Scientist: The target is a bacterial acyl-CoA-binding protein, and the binder is a nanobody, numbered straight along its chain rather than by an antibody scheme.

Target sequence: MDIHQQFEQAQEQLNTLTTRPNNDMLLSLYSLFKQASEGDCTGTRPSAFSMAKFAKFTAWEKQAGRSAEECMEEYIDLVKRLVN

Starting nanobody: QVQLQESGGGLVQAGGSLRLSCAASGRSVSDFANGWFRQAPGKEREFVATIWGSEGTTYYTDSVKGRFTISRDNAKNTVYLQMNSLKPDDTAVYYCAAEGLVPGPRRPGEPSAYWGQGTQVTVSS

Here is the predicted structure of the unmutated complex.
């Protein structure tokens, strides 16, 4: 099974969780997903009035320069740890 | 349910200091991006400072940088705003807020943030 299929499976597995992951894990998963799916963060930074969107954008920025495959691998690994 | 209770507001002379506290109940402050907002009479509520993540990443609006410090104490489930070198322009009702981090917008209309009741800060010349 190729990495793109594993990445899609990991997203489905994440939806099966009944316990909310902590904020650091949520920001990691979000930022890896965005970097893998859309590449480097190049959009307009949201207003800090939405603290959650601002934090997510900041996390995505920190992934800059990483390849999609690298981010997919890390995302898959993190999900495996959450669902193990 | 999350409840937020501010305290520490009051009247202070320009150049003075105040420390605001925001005690949270129901859930841990570590589950949120936490922050402070303020609203002067006749103006829109504006962002002041936020803190998030286990490392305590912070961000401040430009007008308070170097004067205000946001912090939190997870053991007391409390978020703080230390306000130094206060100016009359800092006069406002200060609100603490807690906003959940979620993967996506699955629940339109669900409250995305919790707010305290507000505490008045008045800075006189």
């Amino acid at each position: 099974m190729d990495i793109h299929q594993q990445f899609e499976q990991a997203q489905e597995q994440l939806n099966t969780l009944t316990t909310r992951p902590n904020n650091d894990m949520l920001l990691s998963l979000y930022s890896l997903f965005k970097q893998a799916s859309e590449g480097d963060c190049t959009g307009t930074r949201p207003s800090a009035f939405s603290m959650a969107k601002f934090a997510k954008f900041t996390a995505w920025e920190k992934q800059a320069g990483r390849s999609a495959e690298e981010c997919m691998e890390e995302y898959i690994d993190l999900v495996k740890r959450l669902v193990n | 349910q999350v409840q937020l209770q501010e305290s520490g507001g009051g009247l202070v002379q320009a150049g003075g200091s105040l420390r605001l506290s925001c005690a949270a109940s129901g859930r841990s402050v570590s589950d949120f991006a936490n922050g402070w907002f303020r609203q002067a009479p006749g103006k829109e509520r504006e962002f002041v400072a936020t803190i998030w993540g286990s490392e305590g990443t912070t961000y401040y609006t430009d007008s308070v940088k170097g004067r205000f410090t946001i912090s939190r104490d997870n053991a007391k489930n409390t978020v703080y705003l230390q306000m130094n070198s206060l100016k009359p322009d800092d006069t406002a009702v200060y609100y603490c807020a807690a906003e959940g981090l979620v993967p996506g917008p699955r629940r339109p209309g669900e409250p995305s943030a919790y707010w305290g009741q507000g505490t008045q800060v008045t800075v006189s010349s």

Where does it sit?

Colleague: On a mostly helical surface with a hydrophobic patch at target A48, F49, M51, A52, F54 and A55, flanked by polar N23 and D24. All structures and outcomes here are computed, with binding judged from modelled interfaces rather than measured. Each candidate is compared with the incumbent, the best design so far.

Scientist: What does P103->E do in the nanobody's CDR3?

Colleague: Computed binding goes up. The proline only grazes target K56, whereas the glutamate rests against target L26. Removing the rigid ring may let the loop settle differently. This candidate becomes the incumbent.

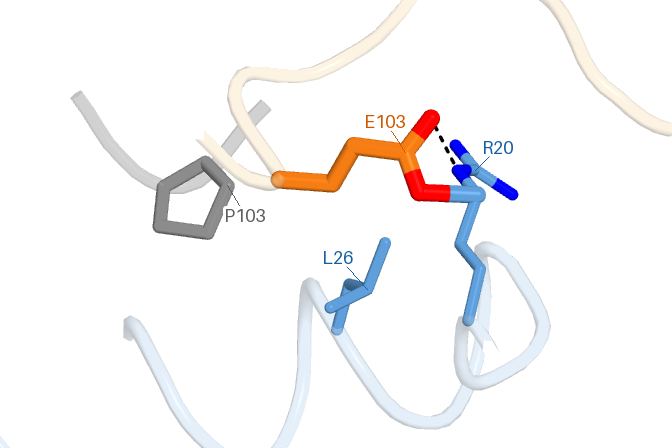
P103->E near target R20 and L26, with the old side chain gray, the new one orange and target residues blue. Each close-up shows one of several predicted models, with close polar atoms joined by dashes; a bond that most other predictions lack is treated as absent in the text.

Scientist: And T50->R, in CDR2?

Colleague: Computed binding goes down sharply. The threonine packs against target M51, but with arginine the complex cannot be placed reliably. A long, charged side chain probably fits poorly against that hydrophobic patch.

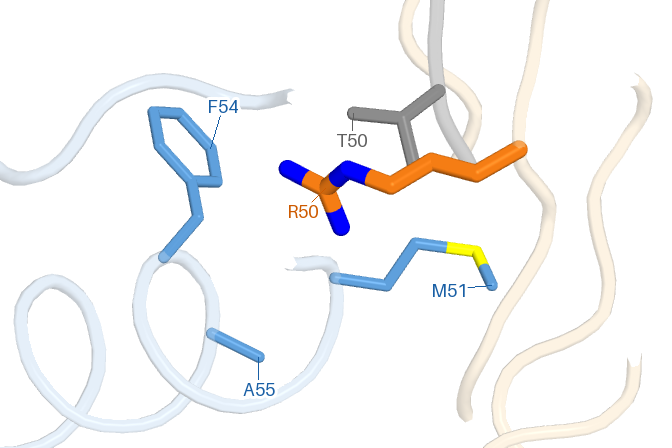
T50->R with target M51, F54 and A55.

Scientist: What about G104->F in CDR3?

Colleague: Computed binding holds about level. The glycine has no consistent contact, and the ring merely brushes target L26. Binder V102 also gains contact with that leucine, without a net benefit, so G104 stays.

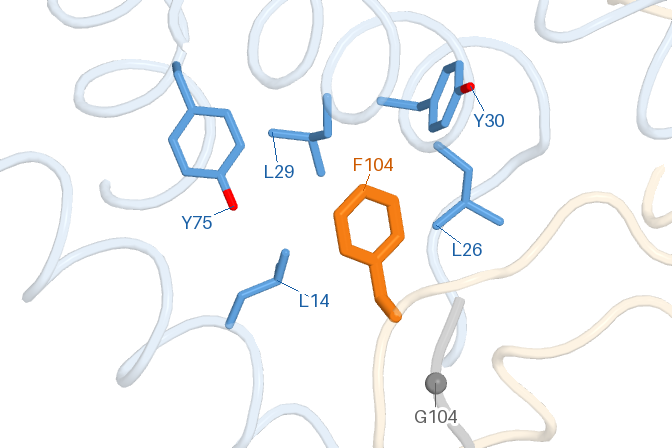
G104->F with target L14, L26, L29, Y30 and Y75.

Scientist: Suppose we pair D31->H + E103->Q, in CDR1 and CDR3.

Colleague: Computed binding goes down. Histidine keeps the backbone hydrogen bond to target N23, and glutamine still lies against target L26, so the contacts don't explain it. Both replacements remove a negative charge, but neither can be blamed individually.

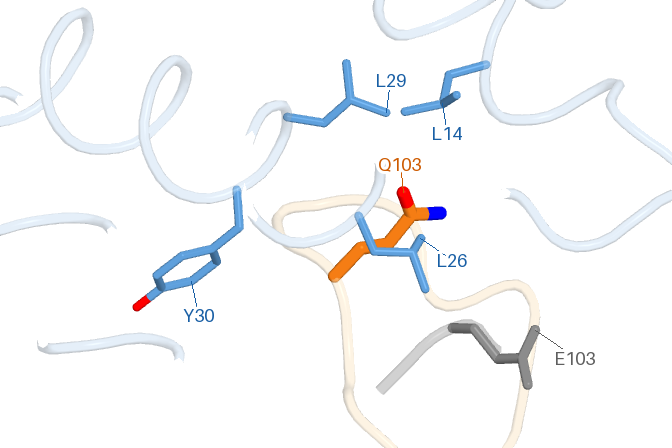
E103->Q with target L14, L26, L29 and Y30.

Scientist: How does S54->N fare in CDR2?

Colleague: It sends computed binding down. Serine makes both backbone and side-chain hydrogen bonds with target D24. Asparagine keeps both and adds packing there, while binder V102 reaches target L26. The contacts show no loss, though the smaller serine may fit more comfortably.

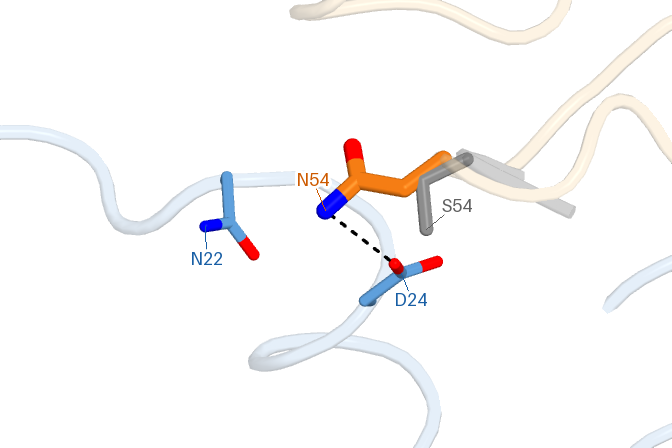
S54->N beside target N22 and D24.

Scientist: What happens with A33->V in CDR1?

Colleague: Computed binding goes up. Both side chains pack against target M51, and valine's two extra carbons plausibly fill the space beside the methionine more snugly. The incumbent now carries V33 and E103.

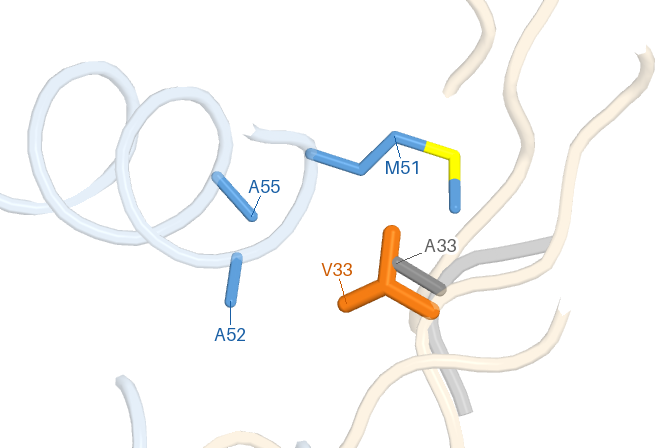
A33->V with target M51, A52 and A55.

Scientist: Back in CDR3, what about G100->L + E103->R?

Colleague: Up goes computed binding, and both replacements are carried forward. The glycine skims target A52, and leucine lightly touches both that residue and target R20. Position 103 has no stable contact in the incumbent, and arginine makes none either.

The larger changes are nearby: binder V102 gains a backbone hydrogen bond to target R20, and binder P105 packs against target L17 and T18. That suggests the loop settles into a better position, though neither replacement can take the credit alone.

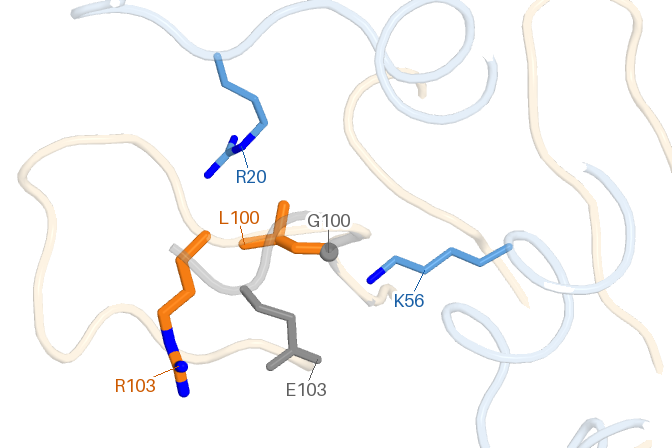
G100->L + E103->R with target R20 and K56.

Scientist: What does G104->F + A113->L do to this CDR3?

Colleague: Computed binding is essentially unchanged. The glycine only grazes target R20, while phenylalanine covers target L17 through R20. However, binder P105 loses its packing on target L17, T18 and T19. Position 113 has no lasting contact with either side chain. Neither replacement is kept.

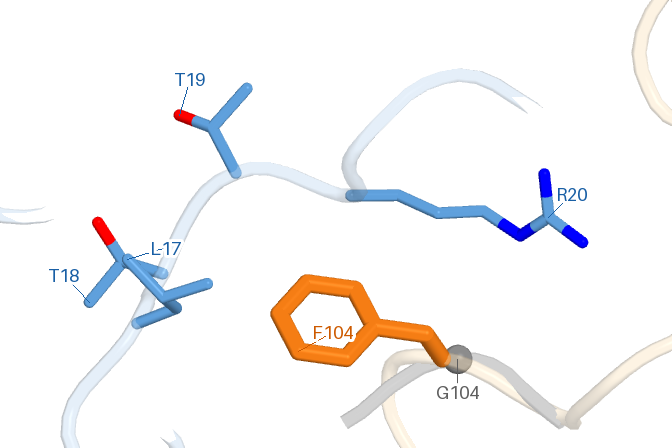
G104->F with target L17, T18, T19 and R20.

Scientist: And G104->F alone on this incumbent?

Colleague: Again computed binding stays level, so A113->L apparently matters little. The ring covers the same target loop, while binder P105 gives up target L17 and T18, and binder L101 gives up target L26. The new contacts seem to be traded for existing ones, and the incumbent stands.

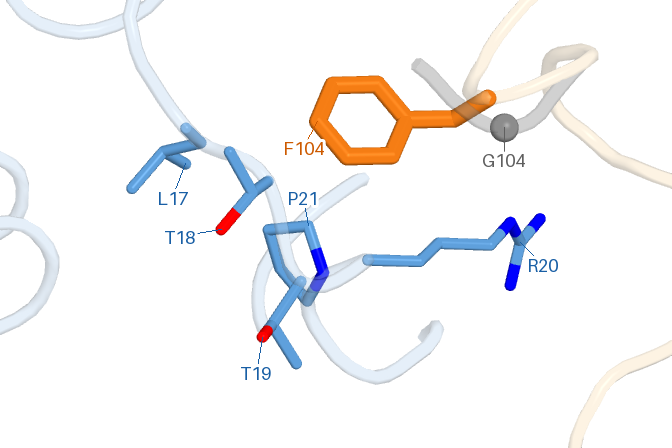
G104->F with target L17 through P21.

Scientist: How about G53->Y in CDR2?

Colleague: Computed binding goes down by a wide margin. Where glycine just brushes target D24, tyrosine packs against target D24 and L27, and binder S30 gains a backbone hydrogen bond to target N23. But CDR3 suffers: L101 loses target L26 and its backbone bond to target K56, and V102 loses its bond to target R20. The added bulk may disturb how the neighbouring loops sit.

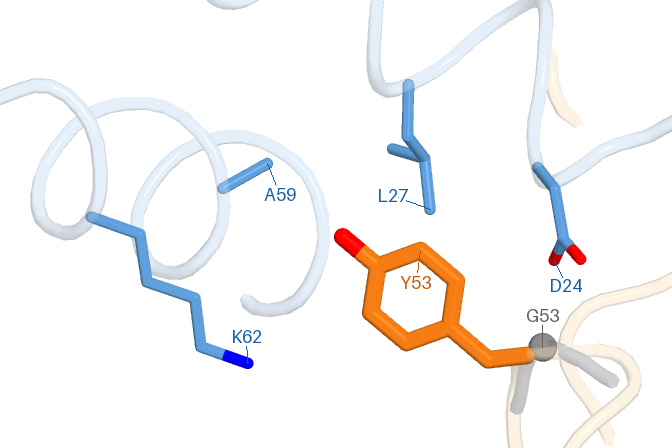
G53->Y with target D24, L27, A59 and K62.

Scientist: What comes of G35->F + S54->N, in CDR1 and CDR2?

Colleague: Computed binding goes far down. The glycine hardly touches target M51, whereas phenylalanine presses on target M51 and F54, and the nanobody shifts. Binder V33 and T50 lose the methionine, binder F32 loses its backbone bond to target N23, and N54 makes neither of serine's bonds to target D24.

New contacts with target A48, F49 and A55 don't compensate. The ring may be crowding the methionine's space, although S54->N is also unfavorable alone.

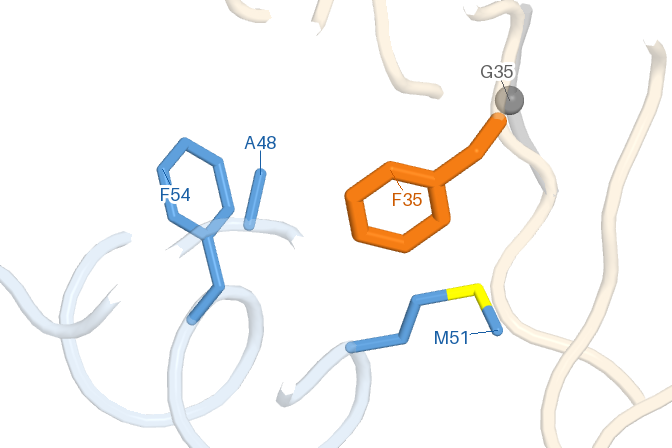
G35->F with target A48, M51 and F54.

Scientist: And W52->T + S54->N, both in CDR2?

Colleague: That takes computed binding down steeply. Tryptophan spans target F54, A55 and T58, while threonine reaches only A55. Asparagine keeps just the backbone bond to target D24. Despite some gains elsewhere, binder T50, Y59 and V102 lose contacts too. Losing the broad aromatic surface probably hurts, but its share can't be separated from that of S54->N.

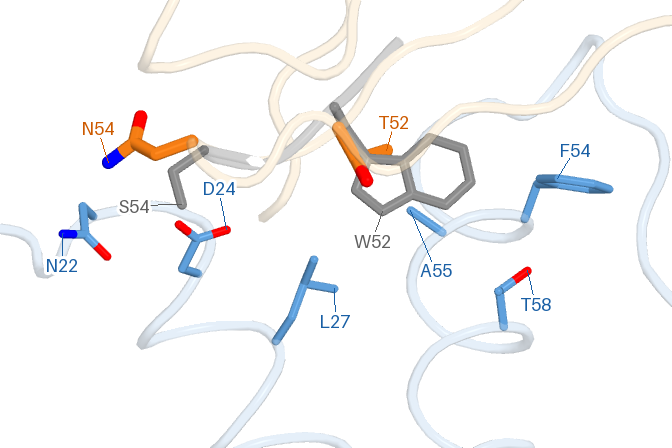
W52->T + S54->N with target D24, F54, A55 and T58.

Scientist: What does F32->R do in CDR1?

Colleague: Computed binding goes down. The backbone bond to target N23 survives, and binder D31 gains a salt bridge with target R20. In CDR3, though, L101 and V102 swap hydrogen-bond partners, now bonding to target R20 and K56 respectively, and V102 leaves target L26. Phenylalanine may help support the loop arrangement.

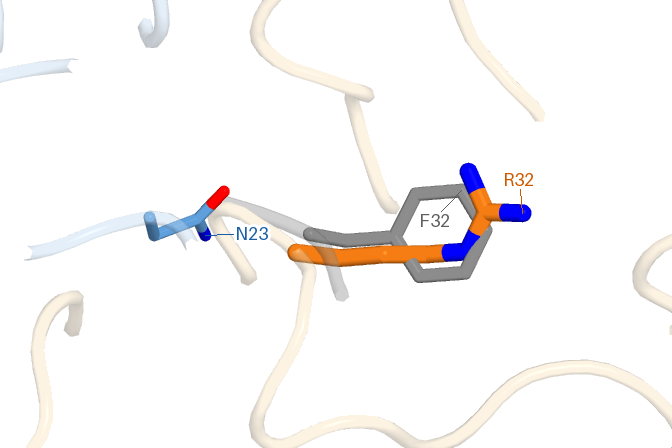
F32->R beside target N23.

Scientist: What about its neighbour, D31->E?

Colleague: Computed binding barely moves. Glutamate keeps the negative charge and the bond to target N23, which uses the backbone and so needn't depend on side-chain length. Binder V102 loses its bond to target R20 at no evident cost. D31 stays.

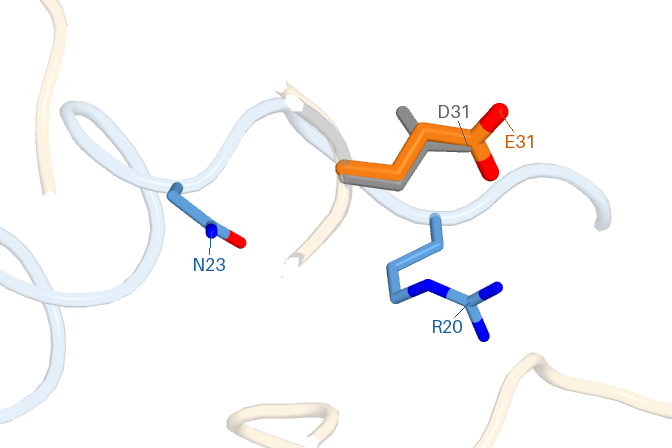
D31->E with target R20 and N23.

Scientist: And R27->S, also in CDR1?

Colleague: There is no real change in computed binding. The arginine lies near target R20, another positive charge, while serine makes no consistent contact. Binder V102 again loses its bond to target R20. Either the repulsion is minor or the effects offset each other, and R27 remains.

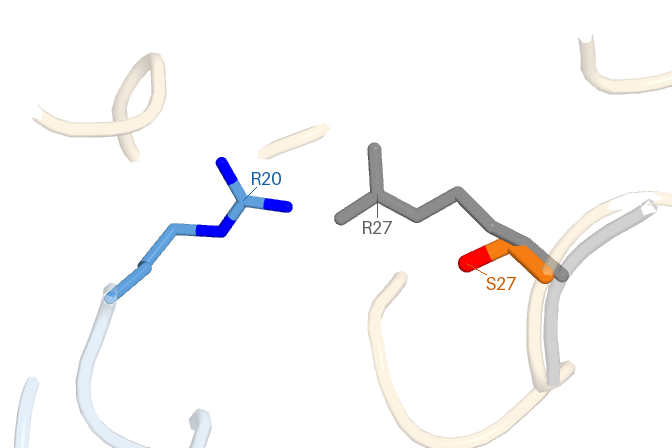
R27->S near target R20.

Scientist: How does E99->V + P105->L turn out in CDR3?

Colleague: Computed binding goes down. Glutamate hydrogen-bonds to the backbone of target M51 and A52, while valine can only pack against them. Proline lies along target L17 through R20, but leucine touches only R20, and binder V102 loses its bond there. Either replacement could account for the decline.

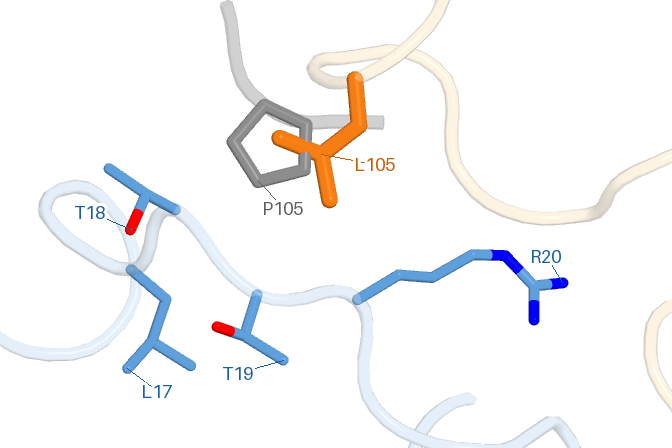
P105->L with target L17, T18, T19 and R20.

Scientist: What about G35->W + E99->W, in CDR1 and CDR3?

Colleague: Computed binding goes down heavily. W35 packs on target M51 and F54, where glycine hardly touches the methionine. W99 packs on target M51, A52 and A55 and makes a backbone bond to target N23, but glutamate's hydrogen bonds are gone.

The nanobody shifts, gaining framework contacts while its V33 and T50 lose target M51 and its F32 loses target N23. This resembles the candidate containing G35->F, suggesting that bulk at 35 is disruptive, though neither candidate isolates it.

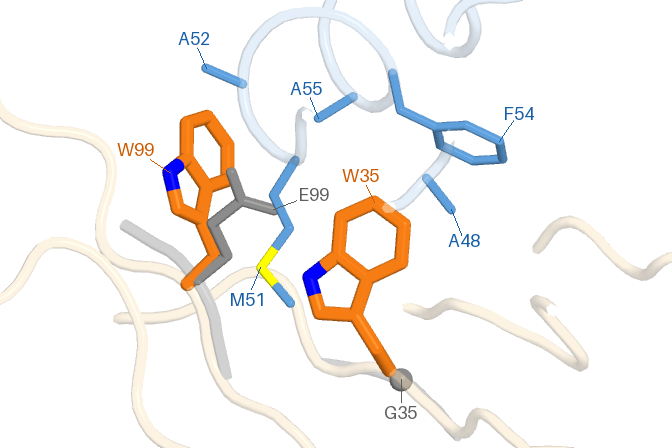
G35->W + E99->W with target A48, M51, A52, F54 and A55.

Scientist: Which design comes out best overall?

Colleague: The incumbent with A33->V + G100->L + P103->R, position 103 having passed through glutamate. Its computed binding is far above the start's, and its interface is confidently predicted.

Final nanobody: QVQLQESGGGLVQAGGSLRLSCAASGRSVSDFVNGWFRQAPGKEREFVATIWGSEGTTYYTDSVKGRFTISRDNAKNTVYLQMNSLKPDDTAVYYCAAELLVRGPRRPGEPSAYWGQGTQVTVSS

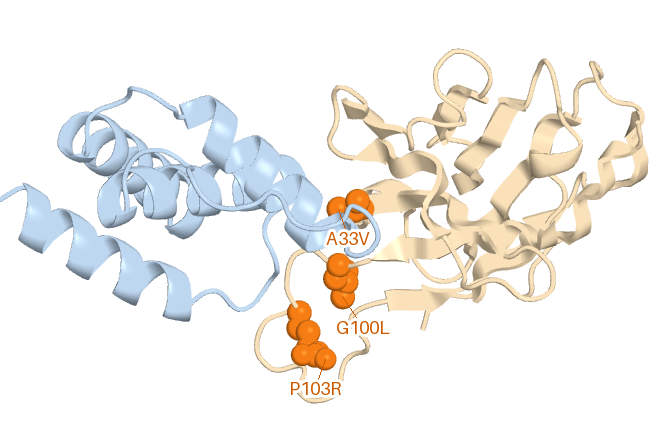
The whole final complex, with the target pale blue, the binder pale orange and side chains that differ from the start as orange spheres.

Scientist: So what does this target want from a binder?

Colleague: The predictions favor a close fit around target M51, with compact binder V33 and T50, aromatic F37, and glycine left at 35. Binder E99 supplies hydrogen-bond acceptors for the backbone of target M51 and A52. Binder F47, W52 and Y59 lay aromatic surfaces over the rest of the hydrophobic patch.

At the polar edge, the models favor a small serine at binder 54 against target D24, with the backbone of D31 and F32 bonding to target N23. In CDR3, hydrophobic L101 and V102 cover target L26, L101 also bonds to target K56, and P105 lies along the target's L17 to R20 loop. Binder L100 and R103 may help by positioning these residues.

The predictions disfavor arginine at binder 32 or 50, tyrosine at 53 and asparagine at 54. They also disfavor the combinations that put a large ring at 35, shrink W52 or replace E99. Extra bulk is not expected to help when its contacts displace those already in place.